# Side-chain swaps in a minibinder against a phage tail assembly chaperone

The target is a phage tail assembly chaperone from Pseudomonas baetica.

Target sequence: MPRLTKTFAIGSRTYTIRQMNAVDGSMMLQKMQPMITSFLRNYDDIVVRLTSRRGLHVAGWILAFGNLMEAITAPLYEKGKPVIPEEKREAVEAELIADTVNTILEGVLHNGEQMTIEHFAGRYEELSAVLVTVFQHNFHGAWRERFHMPEDYDYGTSTPRSLERAQEAYTQSALVYTVVTSSLASYGELHTLFNTEDIYNMYETVCRKSFEEMEFHKQAQREAAQQR

Starting binder: MKKEELREIFERAVEAWERGDRERFIELMRELKSRYPPGGRFTIFDFFMENLEDFLEELREDGESPIFDQVIRLLRRFERYLL

Computed backbone of the complex, before any changes:
């Protein structure tokens, strides 16, 4: 499925928004999932409150932007306490916010020009609406209920100790790893051609296949044991 | 004019909010805005200050909504961004 491009009217401007690639989109979703899930679940309520309730228009957009900032900066805090020295904290957080927002805006065009956070100086309400629209455009289909392995699934064996130690060092997303090693897509295709929904659909295919194979394997083992 | 002066005004505004003194909160937020430097840092306070008068108008029209308290609590969590 190609990455979709759609046109949206937001404020007095019209934006063309292309979906993120599957690698960037899935990473963004994993990083900010609680916030994005909340917006998608209540999208119609948020729109109605922001457009039809006079007293909630600006407060709603301020809250949405603040929640995004909190999600972006959350990794810089452990149990509510900062992990960055006080003298560097403001600069590191500001850089992280700008870098993250510019990544979200990467597919956003106005009059053929790619938008960056600086294009929204003096237009922060519009910036917030654009960011929510980007999230809706990218993630609306990504969290449809899908098959996954049961959390307490009995694999029949324990994990080898050498593998357990190695797994602590893994940095690549299990989602990307699983899809690529199953040959459903190359890493390059995930990074260029496919959107976030595509990689989750591919992942479900792998999960279903793995579950079915394991269940048949267990049955064969039980049948073999009974013949002994 | 430095972070300490702005922070002090903000903290007094939050105290007024917590005790229900909405008029004092409004006064202090307008004082804070009058001393707040022009935006461009893209923080929650830049966004809030740019829209302060619209926010205050909404507060006067429907101040019982829980969303205003949610905004104030959010600003408090991000107090480090003030300036």

Nothing here is measured in a lab: the structures are computed, as is the score that decides each outcome.

## Round 1

Binder E50 lies against target G122 and Y124, while binder Y81 touches target M69 and hydrogen-bonds to E93. What follows from swapping E to D at position 50 and Y to F at position 81?

Prediction: Computed binding is about unchanged, so the starting binder remains the working design. D50 reaches only target Y124. F81 loses the hydrogen bond but rests on target E93 and I97, so nonpolar contact may offset the loss.

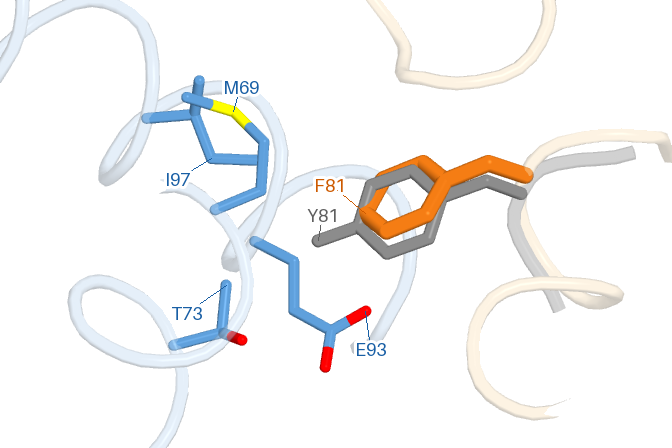
Y to F at position 81, with the old side chain gray, the new one orange, and target M69, T73, E93 and I97 blue. Throughout, dashed lines are the polar contacts of just the one model drawn; the text counts only contacts that most of the models share.

## Round 2

Binder F48 rests on target I62, and binder D62 has no steady partner. How do F to Y at position 48 and D to E at position 62 fare?

Prediction: The variant ranks about level and is set aside. Y48 only grazes target I62, and E62 brushes target H57. Neither the added hydroxyl nor the longer acid appears to find a useful partner.

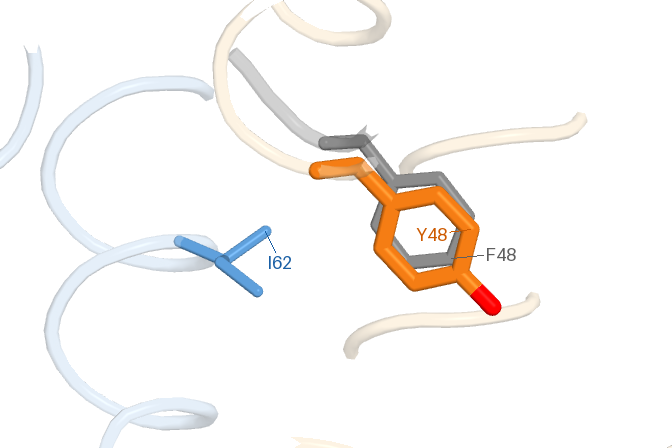
F to Y at position 48, beside target I62.

## Round 3

Binder D62 lacks a steady contact, whereas binder R80 hydrogen-bonds to target Y77 and forms a salt bridge with E93. What happens with D to N at position 62 and R to V at position 80?

Prediction: The pair is predicted to improve binding and enters the working design. N62 meets target L56, while V80 skims target E86 and E90. Binder R7 gains a salt bridge to target E86, and binder R77 trades its bridge to target E70 for a hydrogen bond to T73. These rearrangements may outweigh the lost bonds, though neither swap can be credited alone.

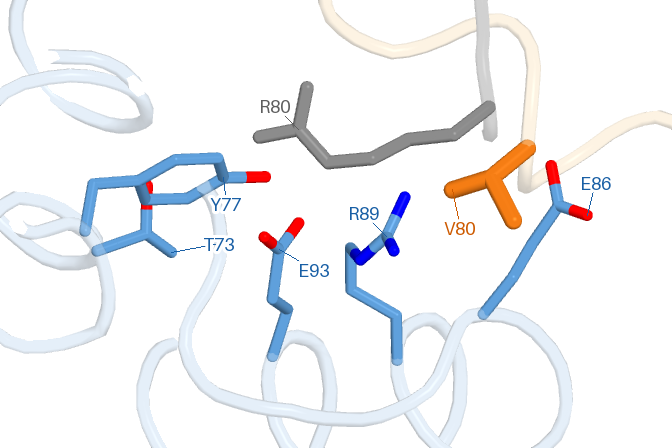
R to V at position 80, near target Y77, E86, R89 and E93.

## Round 4

In the binder's third helix, N51 touches target V58 and N62 touches target L56. What is the effect of N to F at position 51 and N to V at position 62?

Prediction: The score hardly moves, and neither swap is kept. F51 lies against target W61 and E125, while V62 has no steady partner. One new contact may simply cancel another's loss.

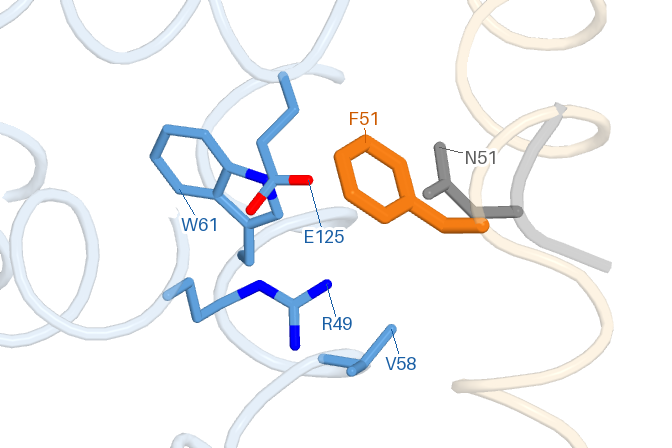
N to F at position 51, near target V58, W61 and E125.

## Round 5

Binder loop residue F42 contacts target I117, E118, A121 and Y124, and binder F78 contacts target M69 and E70. How do F to Y at position 42 and F to W at position 78 compare?

Prediction: The variant is inferior by the score and is dropped. Y42 loses target A121. W78 reaches target T73, while binder R77 loses its hydrogen bonds to target T73 and Y77, suggesting that the larger ring may crowd the arginine.

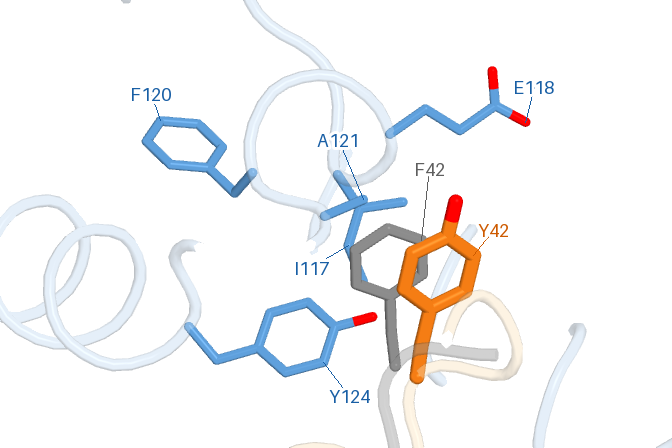
F to Y at position 42, among target I117, E118, A121 and Y124.

## Round 6

Binder R7 forms a salt bridge with target E86, and binder E58 hydrogen-bonds to the backbone of target H57, V58 and A59. What comes of R to A at position 7 and E to K at position 58?

Prediction: Computed binding goes down, and the working design stands. A7 loses the bridge, and K58 merely touches target H57. Glutamate probably caps the exposed backbone NH groups at the start of that target helix, which lysine cannot do.

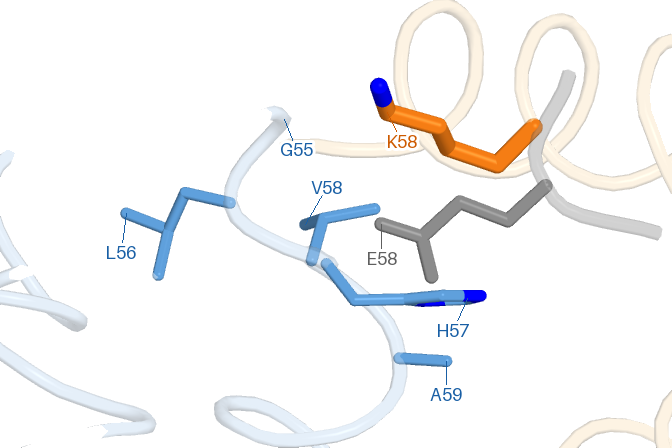
E to K at position 58, beside target G55 through A59.

## Round 7

Binder I44 sits against target I62 and G66, while binder Y81 touches target E90 and hydrogen-bonds to E93. What do I to L at position 44 and Y to F at position 81 bring?

Prediction: They are expected to enhance affinity, and both are carried forward. L44 keeps the same partners. F81 gives up the hydrogen bond and nestles among target E90, E93, A94 and I97, a partly nonpolar patch that may suit a plain ring. The same swap was part of a neutral pair in round 1, so L44 or the changed surroundings may matter.

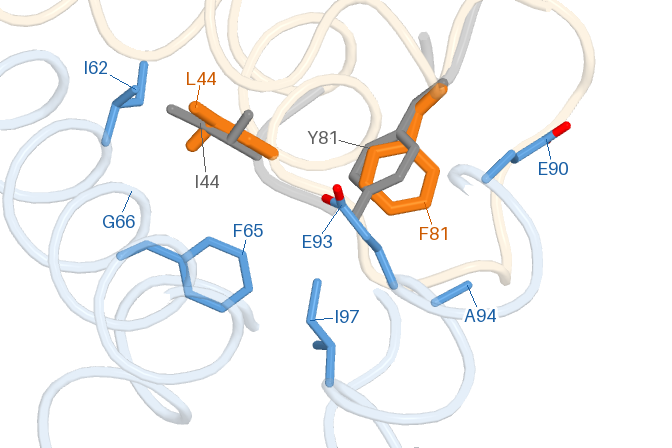
I to L at position 44 and Y to F at position 81, with target I62, G66, E93, A94 and I97.

## Round 8

Binder T43 grazes target F65 and Y124, and binder L74 rests on target L63, G66 and E70. Where do T to S at position 43 and L to K at position 74 rank?

Prediction: They rank about level with the working design and are not adopted. S43 brushes target F65. K74 still touches target L63 and G66, and bonds to N67 and E70. Binder R73 loses its own salt bridge to target E70, so one bridge may just replace another.

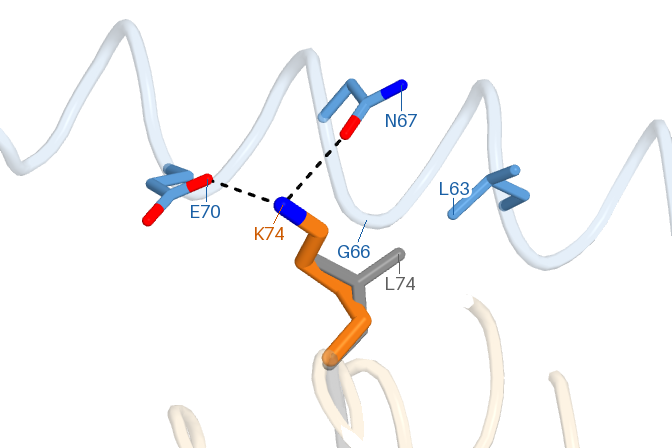
L to K at position 74, facing target L63, G66, N67 and E70.

## Round 9

Binder S65 skims target L56. Binder R77, in the fourth helix, hydrogen-bonds to target T73 and Y77 and forms a salt bridge with E93. What follows from S to I at position 65 and R to A at position 77?

Prediction: Computed binding drops sharply, and the swaps are discarded. I65 still only skims target L56, and A77 has no steady contact. Losing the arginine's polar network is the likelier cause.

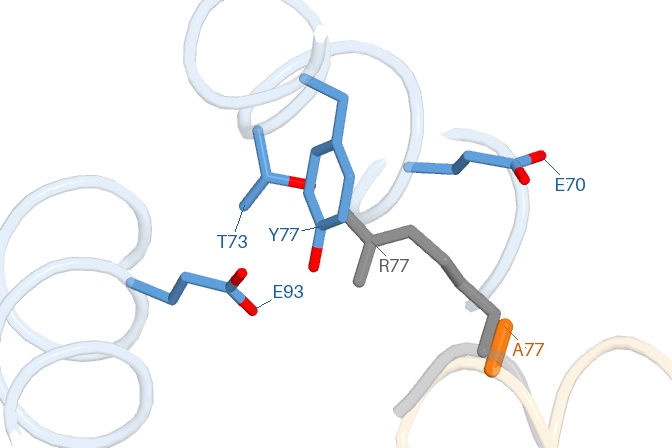
R to A at position 77, with target E70, T73, Y77 and E93.

## Round 10

Binder D46 leans on target Y124, and binder R77 bonds to target T73, Y77 and E93. How do D to L at position 46 and R to M at position 77 fare?

Prediction: The variant ranks far lower and is dropped. L46 keeps the contact with target Y124, while M77 touches only target E70. Length alone apparently cannot replace arginine's charge and hydrogen-bond donors.

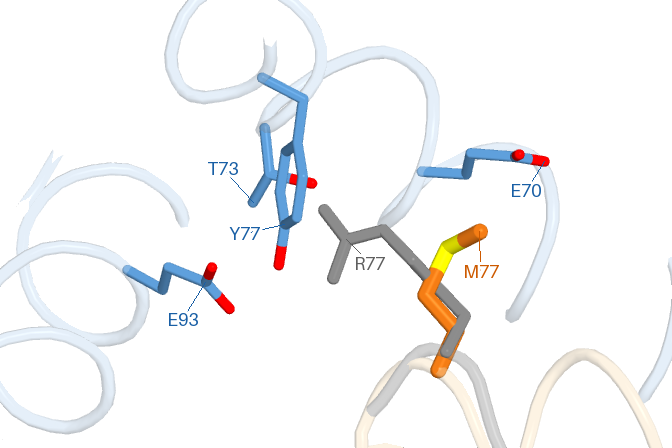
R to M at position 77, with target E70, T73, Y77 and E93.

## Round 11

Binder R41 forms a salt bridge with target E90, and binder F68 lies on target L56. What happens with R to Y at position 41 and F to K at position 68?

Prediction: The pair is predicted to impair binding severely and is not kept. The binder cannot be placed reliably, so no new contacts explain the result. Losing the bridge or putting a charge beside a leucine could each contribute.

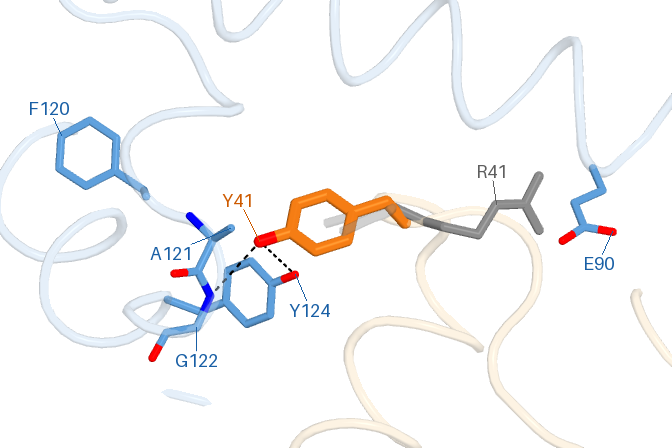
R to Y at position 41, with target E90, F120, A121 and Y124.

## Round 12

Binder E50 touches target G122 and Y124, and binder F55 covers target A59 and I62. What is the effect of E to Y at position 50 and F to R at position 55?

Prediction: The variant is far inferior by the score, and the working design stays. Its modelled placement is too uncertain to read contacts from. Arginine plausibly suits that nonpolar patch poorly, but the tyrosine may share the blame.

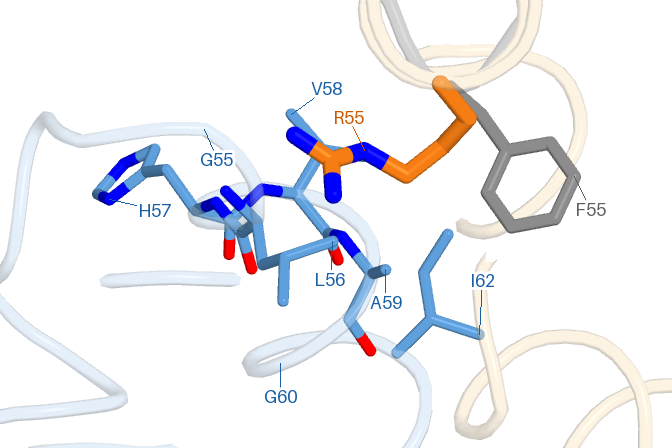
F to R at position 55, overlaid on the working design's pose near target V58, A59 and I62.

## Round 13

Binder F47 contacts target W61, I62, F65, Y124 and E125, and binder F48 contacts target I62. What comes of F to N at position 47 and F to V at position 48?

Prediction: Computed binding goes up, and both swaps join the working design. N47 touches target W61 and hydrogen-bonds to the backbone of G122, R123 and Y124. V48 rests on target W61 and I62. The amide probably satisfies loop backbone groups that a phenyl ring cannot, while valine preserves nonpolar contact, though their effects are not separated.

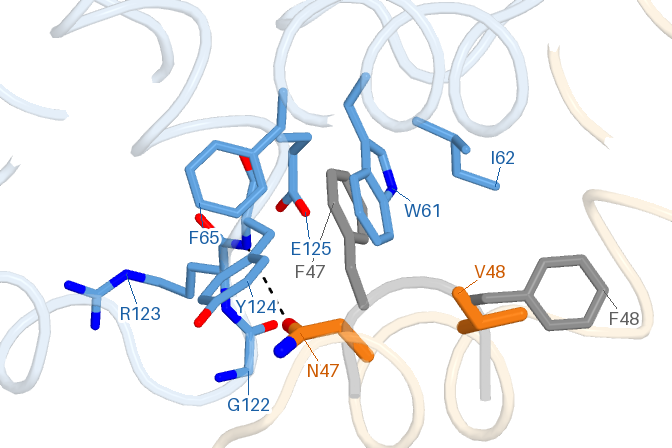
F to N at position 47 and F to V at position 48, with target W61, I62 and G122 through Y124.

## Round 14

Binder T43 brushes target Y124, and binder E58 bonds to the backbone of target H57 through A59. How do T to N at position 43 and E to Y at position 58 compare?

Prediction: They are expected to reduce affinity and are set aside. N43 grazes target A121, G122 and Y124. Y58 touches target G55 and L56 without the backbone bonds, again pointing to the lost helix cap.

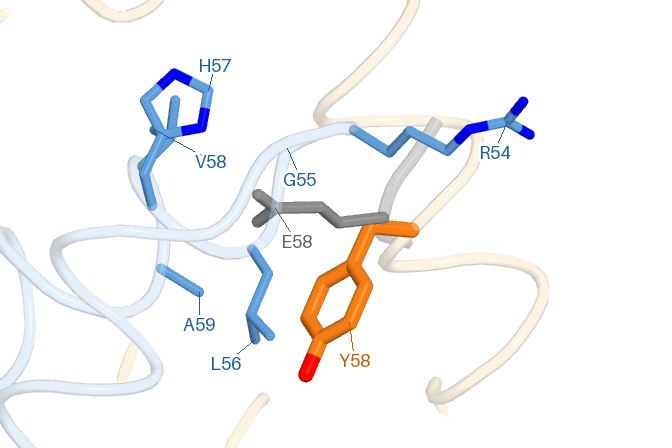
E to Y at position 58, beside target R54 through A59.

## Round 15

Binder N51 touches target V58, and the side chain of binder R77 links target T73, Y77 and E93. What do N to I at position 51 and R to F at position 77 bring?

Prediction: The variant ranks far lower and is discarded. No dependable arrangement emerges, so its contacts are unknown. Phenylalanine cannot supply arginine's polar bonds, a likely cause given rounds 9 and 10.

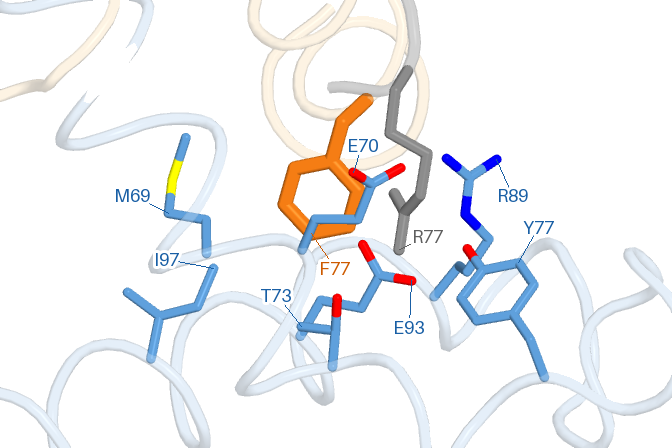
R to F at position 77, overlaid on the working design's pose near target T73, Y77 and E93.

## Round 16

Binder E58 bonds to the backbone of target H57 through A59, and binder L74 lies along target L63, G66, N67 and E70. What follows from E to L at position 58 and L to H at position 74?

Prediction: Computed binding falls steeply, and neither swap is kept. The binder shifts, with L58 touching only target G55 and L56, and H74 hydrogen-bonding to target N67. The missing cap probably contributes, and histidine may add to the disruption.

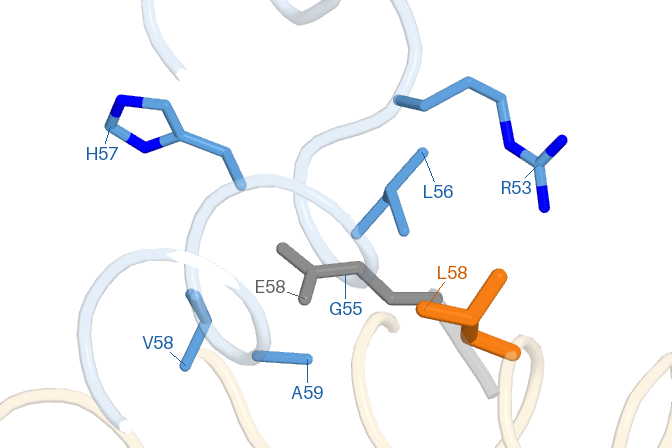
E to L at position 58, beside target R53 and G55 through A59.

## What this target wants from a binder

The best design comes from round 13 and ranks far higher than the start. It carries L44, N47, V48, N62, V80 and F81.

Final binder: MKKEELREIFERAVEAWERGDRERFIELMRELKSRYPPGGRFTLFDNVMENLEDFLEELRENGESPIFDQVIRLLRRFEVFLL

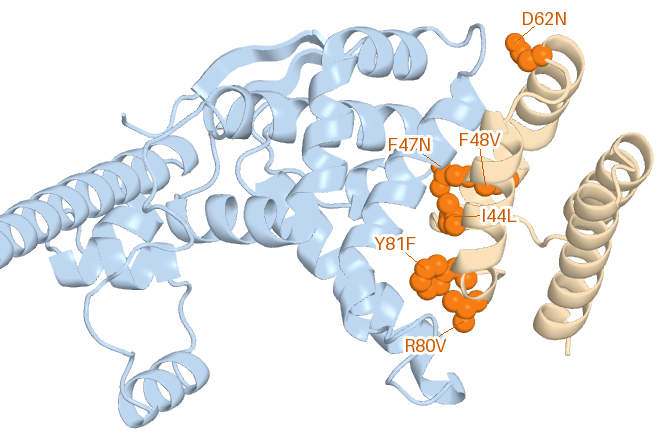
The final complex, with the target pale blue, the binder pale orange, and side chains that differ from the start as orange spheres.

The predictions favor polar anchors around a nonpolar center. The anchors are glutamate at binder position 58 for the helix backbone at target H57 through A59, arginine at 77 for target T73, Y77 and E93, and asparagine at 47, alongside V48, for the target loop at G122.

Between them, the favored design lays binder L44, V48, F55, F68, V71, L74 and F78 along the target surface from L56 to E70, and sets binder F81 against target A94 and I97.

The predictions argue against replacing binder E58 or R77, since every variant that does so ranks lower. More tentatively, they disfavor positive charges at binder positions 55 and 68, and larger aromatic side chains at 42 and 78. All swaps come in pairs, so each preference for a single position remains an inference.